The target is low molecular weight phosphotyrosine protein phosphatase from Glossina.

Target sequence: MRCIKILFVCQGNTCRSPMAETIMKSYCRELELSWIIDSAALRSWNVGRCPDERCLKIFEENHLSTEHYARMLNWEDFQTFDYIICMDESNVNELKAMSQMVGETCKAQVQHLALYLFDKDEKMIKDPFCTFGLTGFRRTFDQISCCCRRLLIVIHYCEHHAFRLVWNSICKYLSLPTFLNPKPETKSTDL

Starting minibinder sequence: VRLFDRIFSEEDEEFAGMNFEEAQELRKKIMKRIAKVIKKLKKVDPNSEEGKKLKAELRELAKELLRLLQYMPIALSDEEFEEEMAALD

Structure prediction before any mutation:
Amino acid sequence: MRCIKILFVCQGNTCRSPMAETIMKSYCRELELSWIIDSAALRSWNVGRCPDERCLKIFEENHLSTEHYARMLNWEDFQTFDYIICMDESNVNELKAMSQMVGETCKAQVQHLALYLFDKDEKMIKDPFCTFGLTGFRRTFDQISCCCRRLLIVIHYCEHHAFRLVWNSICKYLSLPTFLNPKPETKSTDL
Amino acid sequence: VRLFDRIFSEEDEEFAGMNFEEAQELRKKIMKRIAKVIKKLKKVDPNSEEGKKLKAELRELAKELLRLLQYMPIALSDEEFEEEMAALD
């Protein structure tokens, strides 16, 4: 089985993307998947900082922890990671533009996480940074948990060509991102 | 795990006690309905009232498929998917 590499991205890398990284790592541990999960920032504002104190509190409540420090997204990430996932539509165009600038060497498929809410009314994973107390952070945590679970399942099964075609047909009609063929060195049948 | 089920609701009991063969039959049923809805969507204006209703049904079926797949830890064979996707070629 090949090792899937996923990079979660938000503006500052102290709230939403460390949540997604931490949650997805916990799912991979539970499912015994040897995937590589990381997170990064679109902006330099918080480089070197640990996650927001409120984010760390929510992790503690859920028996999770992290040693992550904020870092900038870089051009190598587009060649290293299979998926670069921003939080919602607000950042997806910037990431797609960066992917296009990398060109044919880009390995990463760009998506945004909020698509996996599958909700006709709720299409955003809002930045909780300016909210008061922990309520906004708990809601964000719950949204990200649901989306990460669905994303993991879809990525896992889309490693199979036939399932990927079915899923892409669904995506066409639901305005979801389609999954591309994996790069040559990622075939699970090379044994 | 309690985190996996926090958002989906109490209806997760619907899959409790289901063996692998029962889960496989339910998945095939869901995928057959998905294929039927997609066939109908190909024949209508997606922005019409019928198209909107078909997209809503497809969204619910996709959510149900993902809920079921999270309770099937064993990978499905490519042969089974290829047979279900016979219209792909």
């Amino acid at each position: 089985m090949r090792c899937i590499k996923i990079l979660f991205v938000c503006q500052g890398n102290t709230c939403r993307s460390p949540m997604a990284e931490t949650i997805m790592k916990s799912y991979c541990r539970e499912l015994e998947l040897s995937w590589i999960i990381d997170s990064a920032a679109l902006r330099s504002w918080n480089v070197g900082r640990c996650p927001d104190e409120r984010c760390l509190k929510i992790f503690e409540e859920n028996h999770l922890s992290t040693e992550h420090y904020a870092r900038m997204l870089n051009w190598e990430d587009f060649q290293t990671f299979d998926y670069i996932i921003c939080m919602d539509e607000s950042n997806v165009n910037e990431l797609k533009a960066m992917s296009q600038m990398v060109g044919e060497t880009c390995k990463a498929q760009v998506q945004h996480l909020a698509l996996y809410l599958f909700d006709k009314d709720e299409k955003m994973i809002k930045d909780p940074f300016c909210t008061f107390g922990l309520t906004g952070f708990r809601r964000t945590f719950d949204q990200i948990s649901c989306c990460c679970r669905r994303l993991l399942i879809v990525i896992h099964y889309c490693e199979h060509h036939a399932f990927r075609l079915v899923w892409n047909s669904i995506c066409k009609y639901l305005s979801l991102p389609t999954f591309l063929n994996p790069k040559p060195e990622t075939k699970s049948t090379d044994l | 795990v309690r985190l996996f089920d926090r958002i989906f609701s109490e209806e997760d009991e619907e899959f409790a006690g289901m063996n692998f063969e029962e889960a496989q039959e339910l998945r095939k049923k869901i995928m057959k309905r998905i294929a039927k809805v997609i066939k109908k969507l190909k024949k209508v204006d997606p922005n019409s009232e019928e198209g909107k209703k078909l997209k809503a049904e497809l969204r619910e079926l996709a959510k149900e498929l993902l809920r079921l797949l999270q309770y099937m830890p064993i990978a499905l064979s490519d042969e089974e998917f290829e047979e279900e996707m016979a219209a792909l070629d």

All structures and binding effects described here are computed, not measured.

Round 1 applies I38K+F81Y to the starting binder. I38, in helix 2, lies against target S169, I170 and Y173, and F81, in helix 4, against target Y157 and F163. The predicted outcome is a large loss of binding, and both mutations are dropped. K38 only hydrogen-bonds to target S169, and Y81 makes no lasting contact. Both largely nonpolar sites may tolerate added polarity poorly.

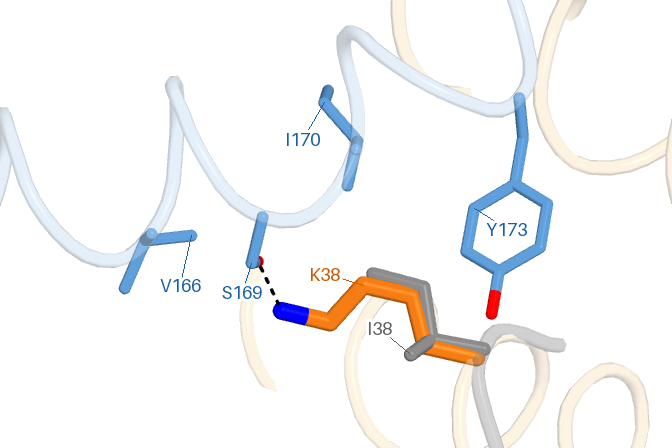
I38K near target S169, I170 and Y173, with the old side chain gray, the new one orange and target residues blue. Throughout, dashed lines are the polar contacts of just the one model drawn; the discussion ignores those that don't recur across predictions.

Round 2 tests I7Q in helix 1, where I7 grazes target R149. The mutation is predicted to be neutral for binding and is not kept. Q7 makes no stable contact, suggesting that the isoleucine contributes little.

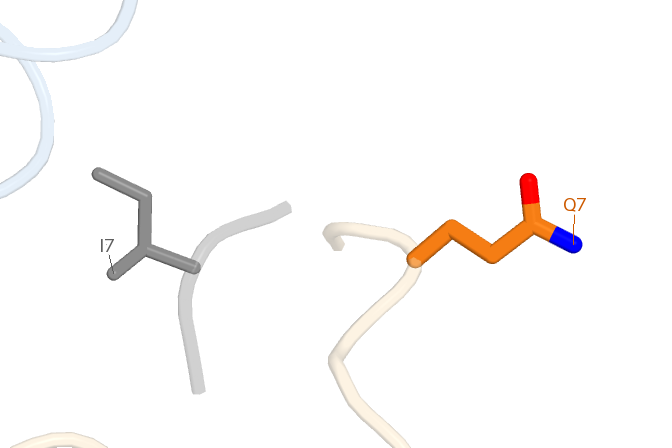
I7Q, with the old binder overlaid on the new pose and no target residue close enough to draw.

Round 3 tests F4Q+I34R+R59P+L66Y. F4 touches target R149, and I34 target I170. In helix 3, R59 meets target F118 and L174, and L66 meets target F118, R150, V154 and W167. Prediction places the variant far below the parent sequence, and it is discarded. No reliable pose emerges, so the cause is unresolved, although lost hydrophobic packing and a helix-breaking proline are plausible.

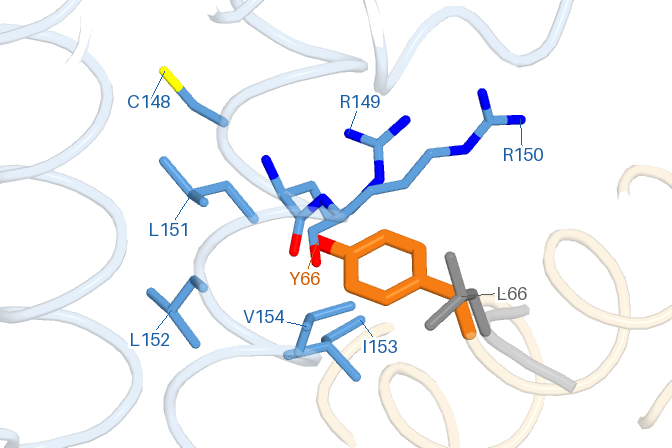
L66Y overlaid on the earlier design's pose, near target R150, I153 and V154.

Round 4 tests R6N+A62V+K63I+D78P. In order, the original residues form a salt bridge with target D142, touch target W167, touch target F118 and hydrogen-bond to target H160. When the variant is modeled, the complex is essentially unaffected, and the parent sequence stays. V62 reaches target F118, W167 and I170, and I63 keeps target F118, while both polar links vanish. Gains and losses may cancel.

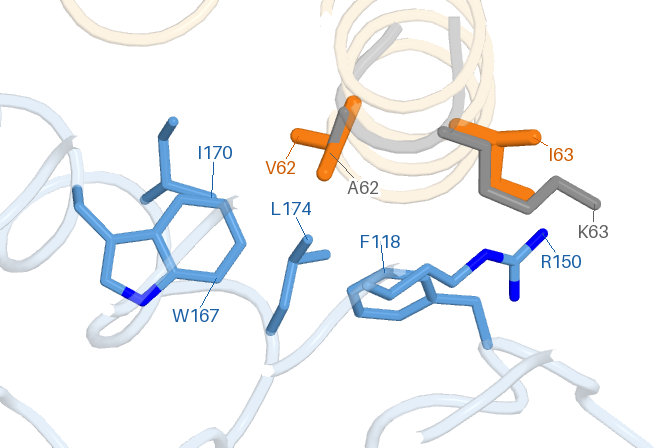
A62V+K63I near target F118, W167 and I170.

Round 5 tests I7Q+V44I+Q70E+I74L. I7 grazes target R149, V44 has no stable contact, Q70 in helix 3 touches target I153, and loop residue I74 brushes target Y157. The predicted outcome is a gain in binding, and this variant becomes the parent sequence. E70 adds salt bridges to target R149 and R150, and L74 nestles among target L31, L33, H156 and Y157. Since Q7 and I44 make no lasting contact, charge pairing and better hydrophobic fit are the likely contributors, though neither is isolated.

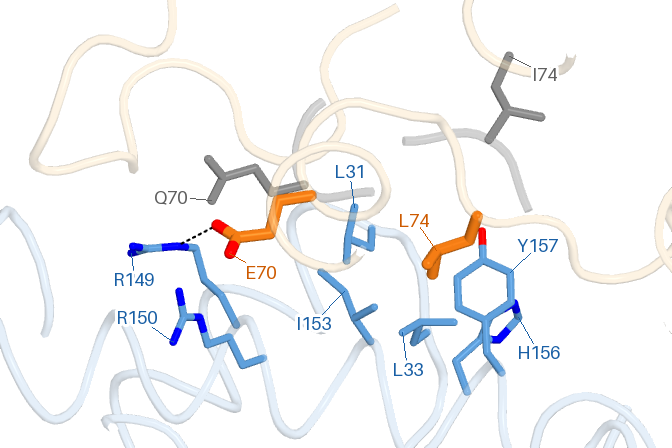
I74L+Q70E near target L31, L33, R149, R150 and Y157, with the old binder overlaid on the new pose.

Round 6 tests L65V+L66A in helix 3. L65 contacts target F163, and L66 contacts target F118, R150 and W167. The pair is predicted to be strongly unfavorable for binding and is dropped. V65 loses its contact, and A66 only skims target F118 and R150. The shorter side chains probably leave this aromatic surface underfilled.

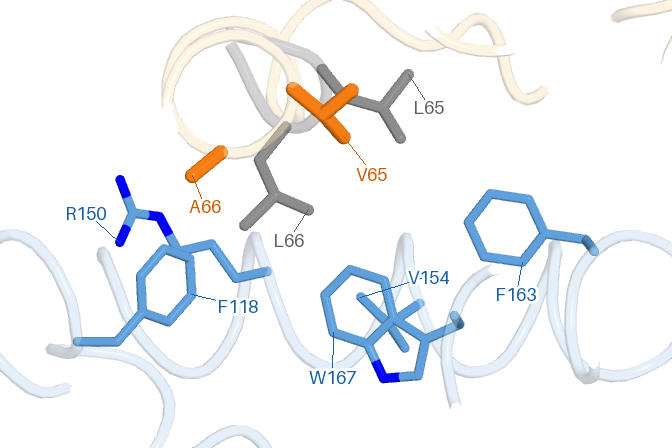
L65V+L66A near target F118, R150, F163 and W167.

Round 7 tests A75T, at a loop position with no stable target contact. Prediction places it level with the parent sequence, which is retained. T75 also stays unengaged, consistent with a side chain of little importance to the interface.

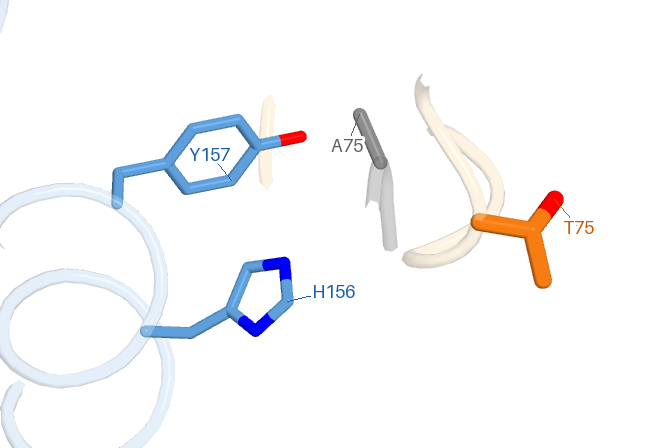
A75T near target H156 and Y157.

Round 8 tests L3N in helix 1, where L3 rests on target I153. In the model, the stability of the complex is about the same, and the mutation is not kept. N3 only brushes target E30 and L31, so the leucine's contact appears dispensable in this parent sequence.

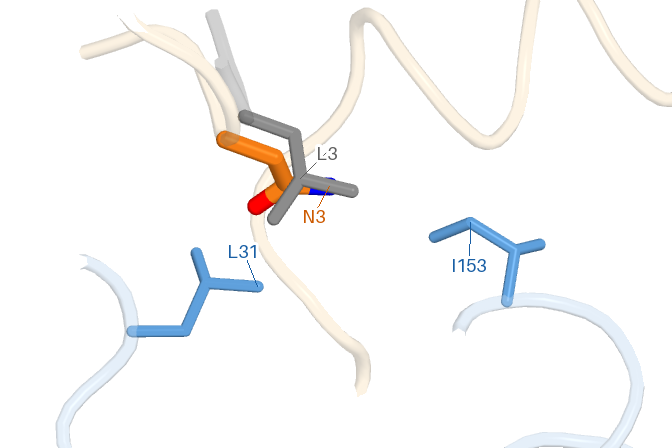
L3N near target L31 and I153.

Round 9 tests F4W+L41M+K63M+M85F. F4 contacts target Y27, L31, R149 and I153, L41 target Y173, K63 target D119, and M85 target A162 and F163. The predicted outcome is no real change in binding, and the parent sequence stays. W4 adds target L152 and a backbone hydrogen bond with target E30. M41 and F85 keep the same partners, and M63 shifts to target F118. Contacts lost elsewhere with target Y173 may offset the larger ring's reach.

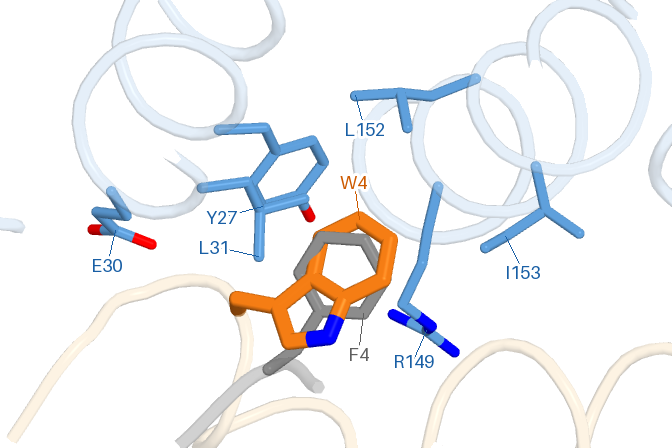
F4W near target Y27, E30, L31 and L152.

Round 10 tests L58M+R59P in helix 3. L58 touches target I170 and Y173, while R59 touches target F118 and L174 and hydrogen-bonds to the F118 backbone. The pair is predicted to be unfavorable for binding and is dropped. M58 keeps its partners, but P59 meets only target Y173. Proline cannot supply that hydrogen bond and may distort the helix.

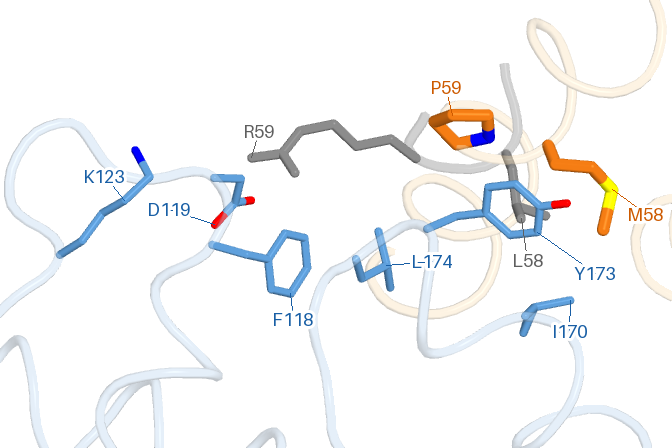
R59P+L58M near target F118, I170, Y173 and L174.

Round 11 tests F4Y+E10Q in helix 1. F4 sits among target Y27, L31, R149 and I153, and E10 has no stable contact. Prediction ranks the variant level with the parent sequence, which is retained. Y4 keeps only target L31 and Q10 stays unengaged, but binder V1 and L3 gain contact with target Y27, perhaps compensating.

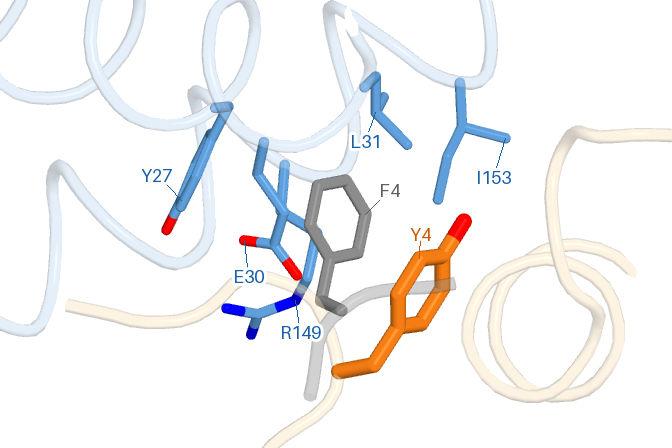
F4Y near target Y27, L31, R149 and I153.

Round 12 tests F4W+A62M+E82D+L88T. F4 occupies the same site, A62 skims target F118, I170 and L174, E82 hydrogen-bonds to target H160, and L88 grazes target V166. The modeled complex is essentially unaffected, and the variant is not kept. W4 again reaches target E30 and L152, M62 engages target W167, I170, L174 and L176, D82 preserves the hydrogen bond, and T88 disengages. Weakened contacts at binder L58 and R59 may cancel the additions.

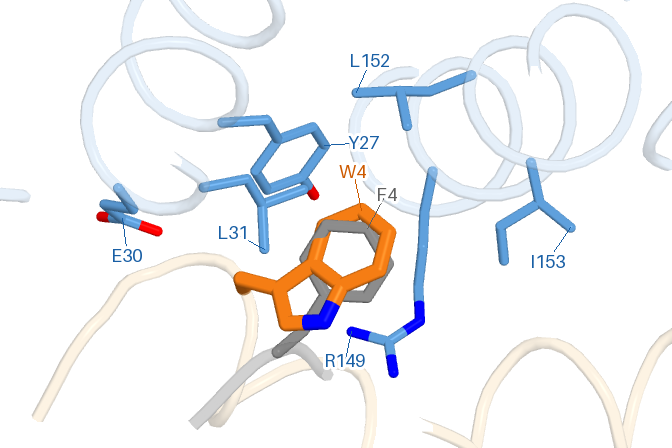
F4W near target Y27, L31, R149 and L152.

Round 13 tests K42R+E70D. K42, in helix 2, brushes target Y173, and E70 pairs with target R149 and R150. The predicted outcome is no real change in binding, so the parent sequence stays. R42 remains marginal and D70 keeps both salt bridges, suggesting that either acid suits these arginines.

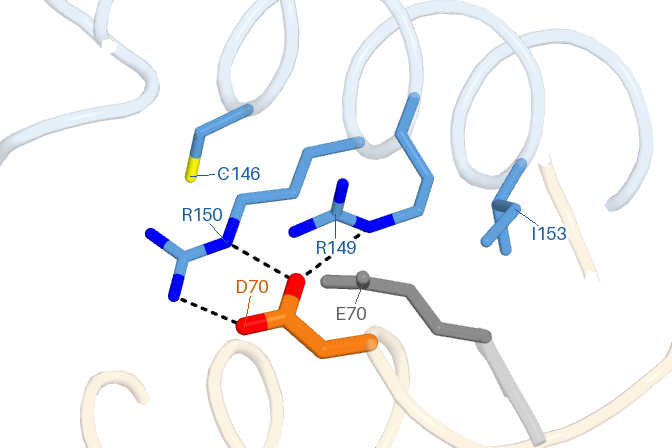
E70D near target R149, R150 and I153.

Round 14 tests F4W+K42D. F4 lies between target Y27, L31, R149 and I153, and K42 grazes target Y173. The pair is predicted to be favorable for binding and becomes the parent sequence. W4 adds target L152 and E30 as before, while D42 forms a salt bridge with target K172 and hydrogen-bonds to target Y173. The earlier F4W combinations are neutral, so the charge reversal may make the difference, but neither mutation is tested alone.

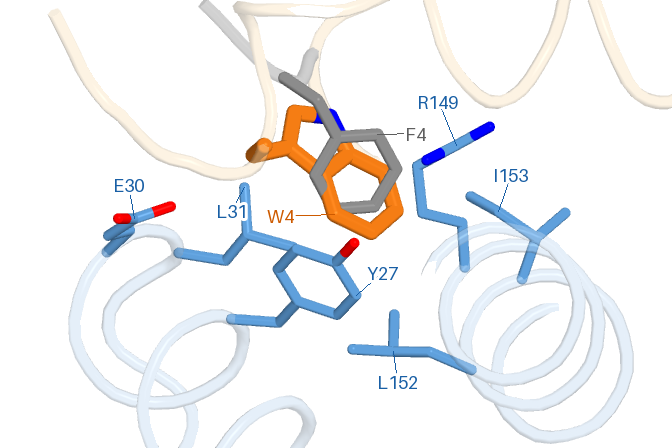
F4W near target Y27, E30, L31 and I153.

Round 15 tests R2V+R6E+L41G+E70N. R2 hydrogen-bonds to the target E30 backbone and R6 to target N62, L41 rests on target Y173, and E70 pairs with target R149. Prediction places the variant below the parent sequence, and it is discarded. V2 and E6 disengage, G41 hardly reaches the tyrosine, and N70 stays in contact without a salt bridge. Any of these losses could contribute.

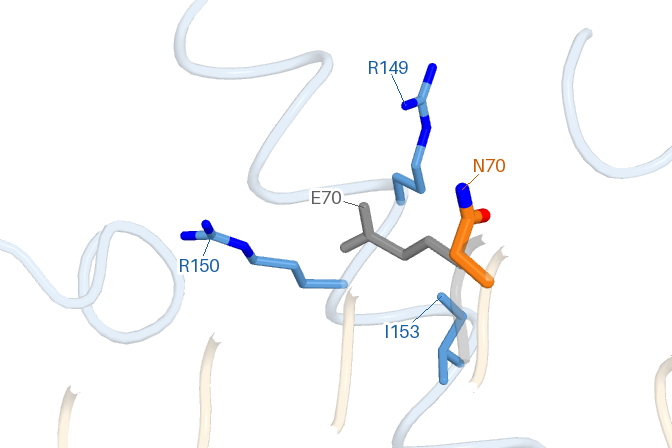
E70N near target R149, R150 and I153.

Round 16 tests M85A in helix 4, where M85 touches target A162 and F163. When it is modeled, the complex is stabilized, and this variant becomes the parent sequence. A85 touches only target A162, while binder L76 and D78 gain hydrogen bonds involving backbone atoms with target Y157 and A162, respectively. The small side chain may let the loop and helix 4 settle closer.

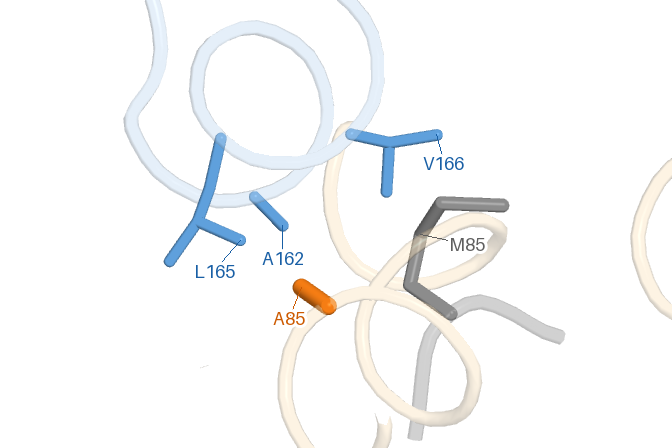
M85A near target A162, L165 and V166, with the old binder overlaid on the new pose.

Round 17 tests Q7E+K55R. Q7 now hydrogen-bonds to target R149, and K55, in helix 3, lies against target Y173. The predicted outcome is a loss of binding, and both mutations are dropped. R55 keeps its contact, but E7 loses the hydrogen bond and sits near target D142, so repulsion between the acids is a likely cause.

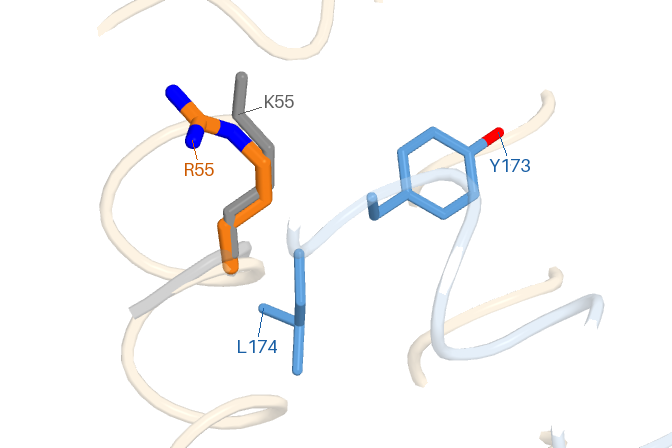
K55R near target Y173 and L174.

Round 18 tests D42E+L65I+L74D+L76K. D42 hydrogen-bonds to target Y173, and L65 grazes target F163. In the loop, L74 contacts target L31, L33 and H156, and L76 contacts target Y157. The set is predicted to be strongly unfavorable for binding and is discarded. E42 and D74 keep only glancing contacts, and I65 and K76 none. Placing charges against the loop's hydrophobic docking site probably accounts for much of the loss.

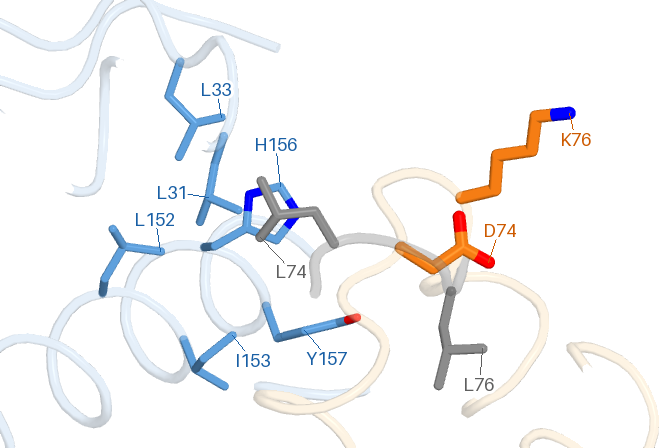
L74D+L76K near target L31, L33, H156 and Y157.

The best design is that of round 16, carrying F4W+I7Q+K42D+V44I+Q70E+I74L+M85A. It is predicted to bind far better than the starting binder, with a confidently modeled interface.

Final sequence: VRLWDRQFSEEDEEFAGMNFEEAQELRKKIMKRIAKVIKKLDKIDPNSEEGKKLKAELRELAKELLRLLEYMPLALSDEEFEEEAAALD

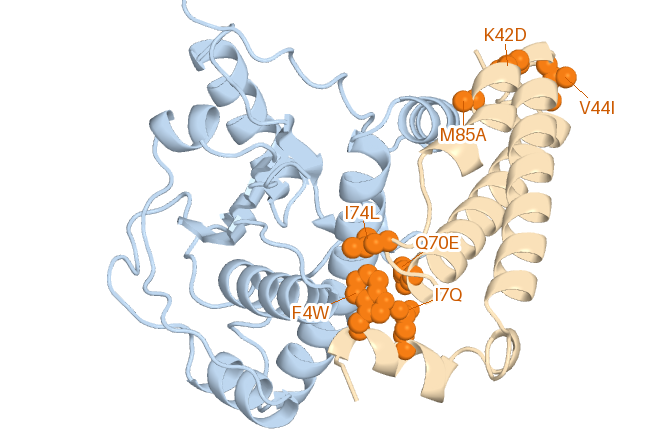
The final complex, with the target pale blue, the binder pale orange and side chains that differ from the start as orange spheres.

Against this target, the predictions favor broad hydrophobic coverage. Binder I38 and L58 cover target I170, L66 covers target F118 and W167, and L69 and F81 cover target Y157 and F163. Loop leucines 74 and 76 extend this surface across target L31, L33 and Y157, and aromatic W4 sits by target Y27 and L31. Among polar positions, the predictions favor an acid at binder 70 facing target R149, aspartate at 42 beside target Y173, and an uncharged residue at 7. At binder 85, alanine is preferred to methionine, the only gain traced to a single mutation.

The predictions disfavor variants that put charge at binder 38, 74 or 76, add an acid near target D142, shorten the leucines at 65 and 66, or place proline at 59, although each of these is tested only alongside other mutations.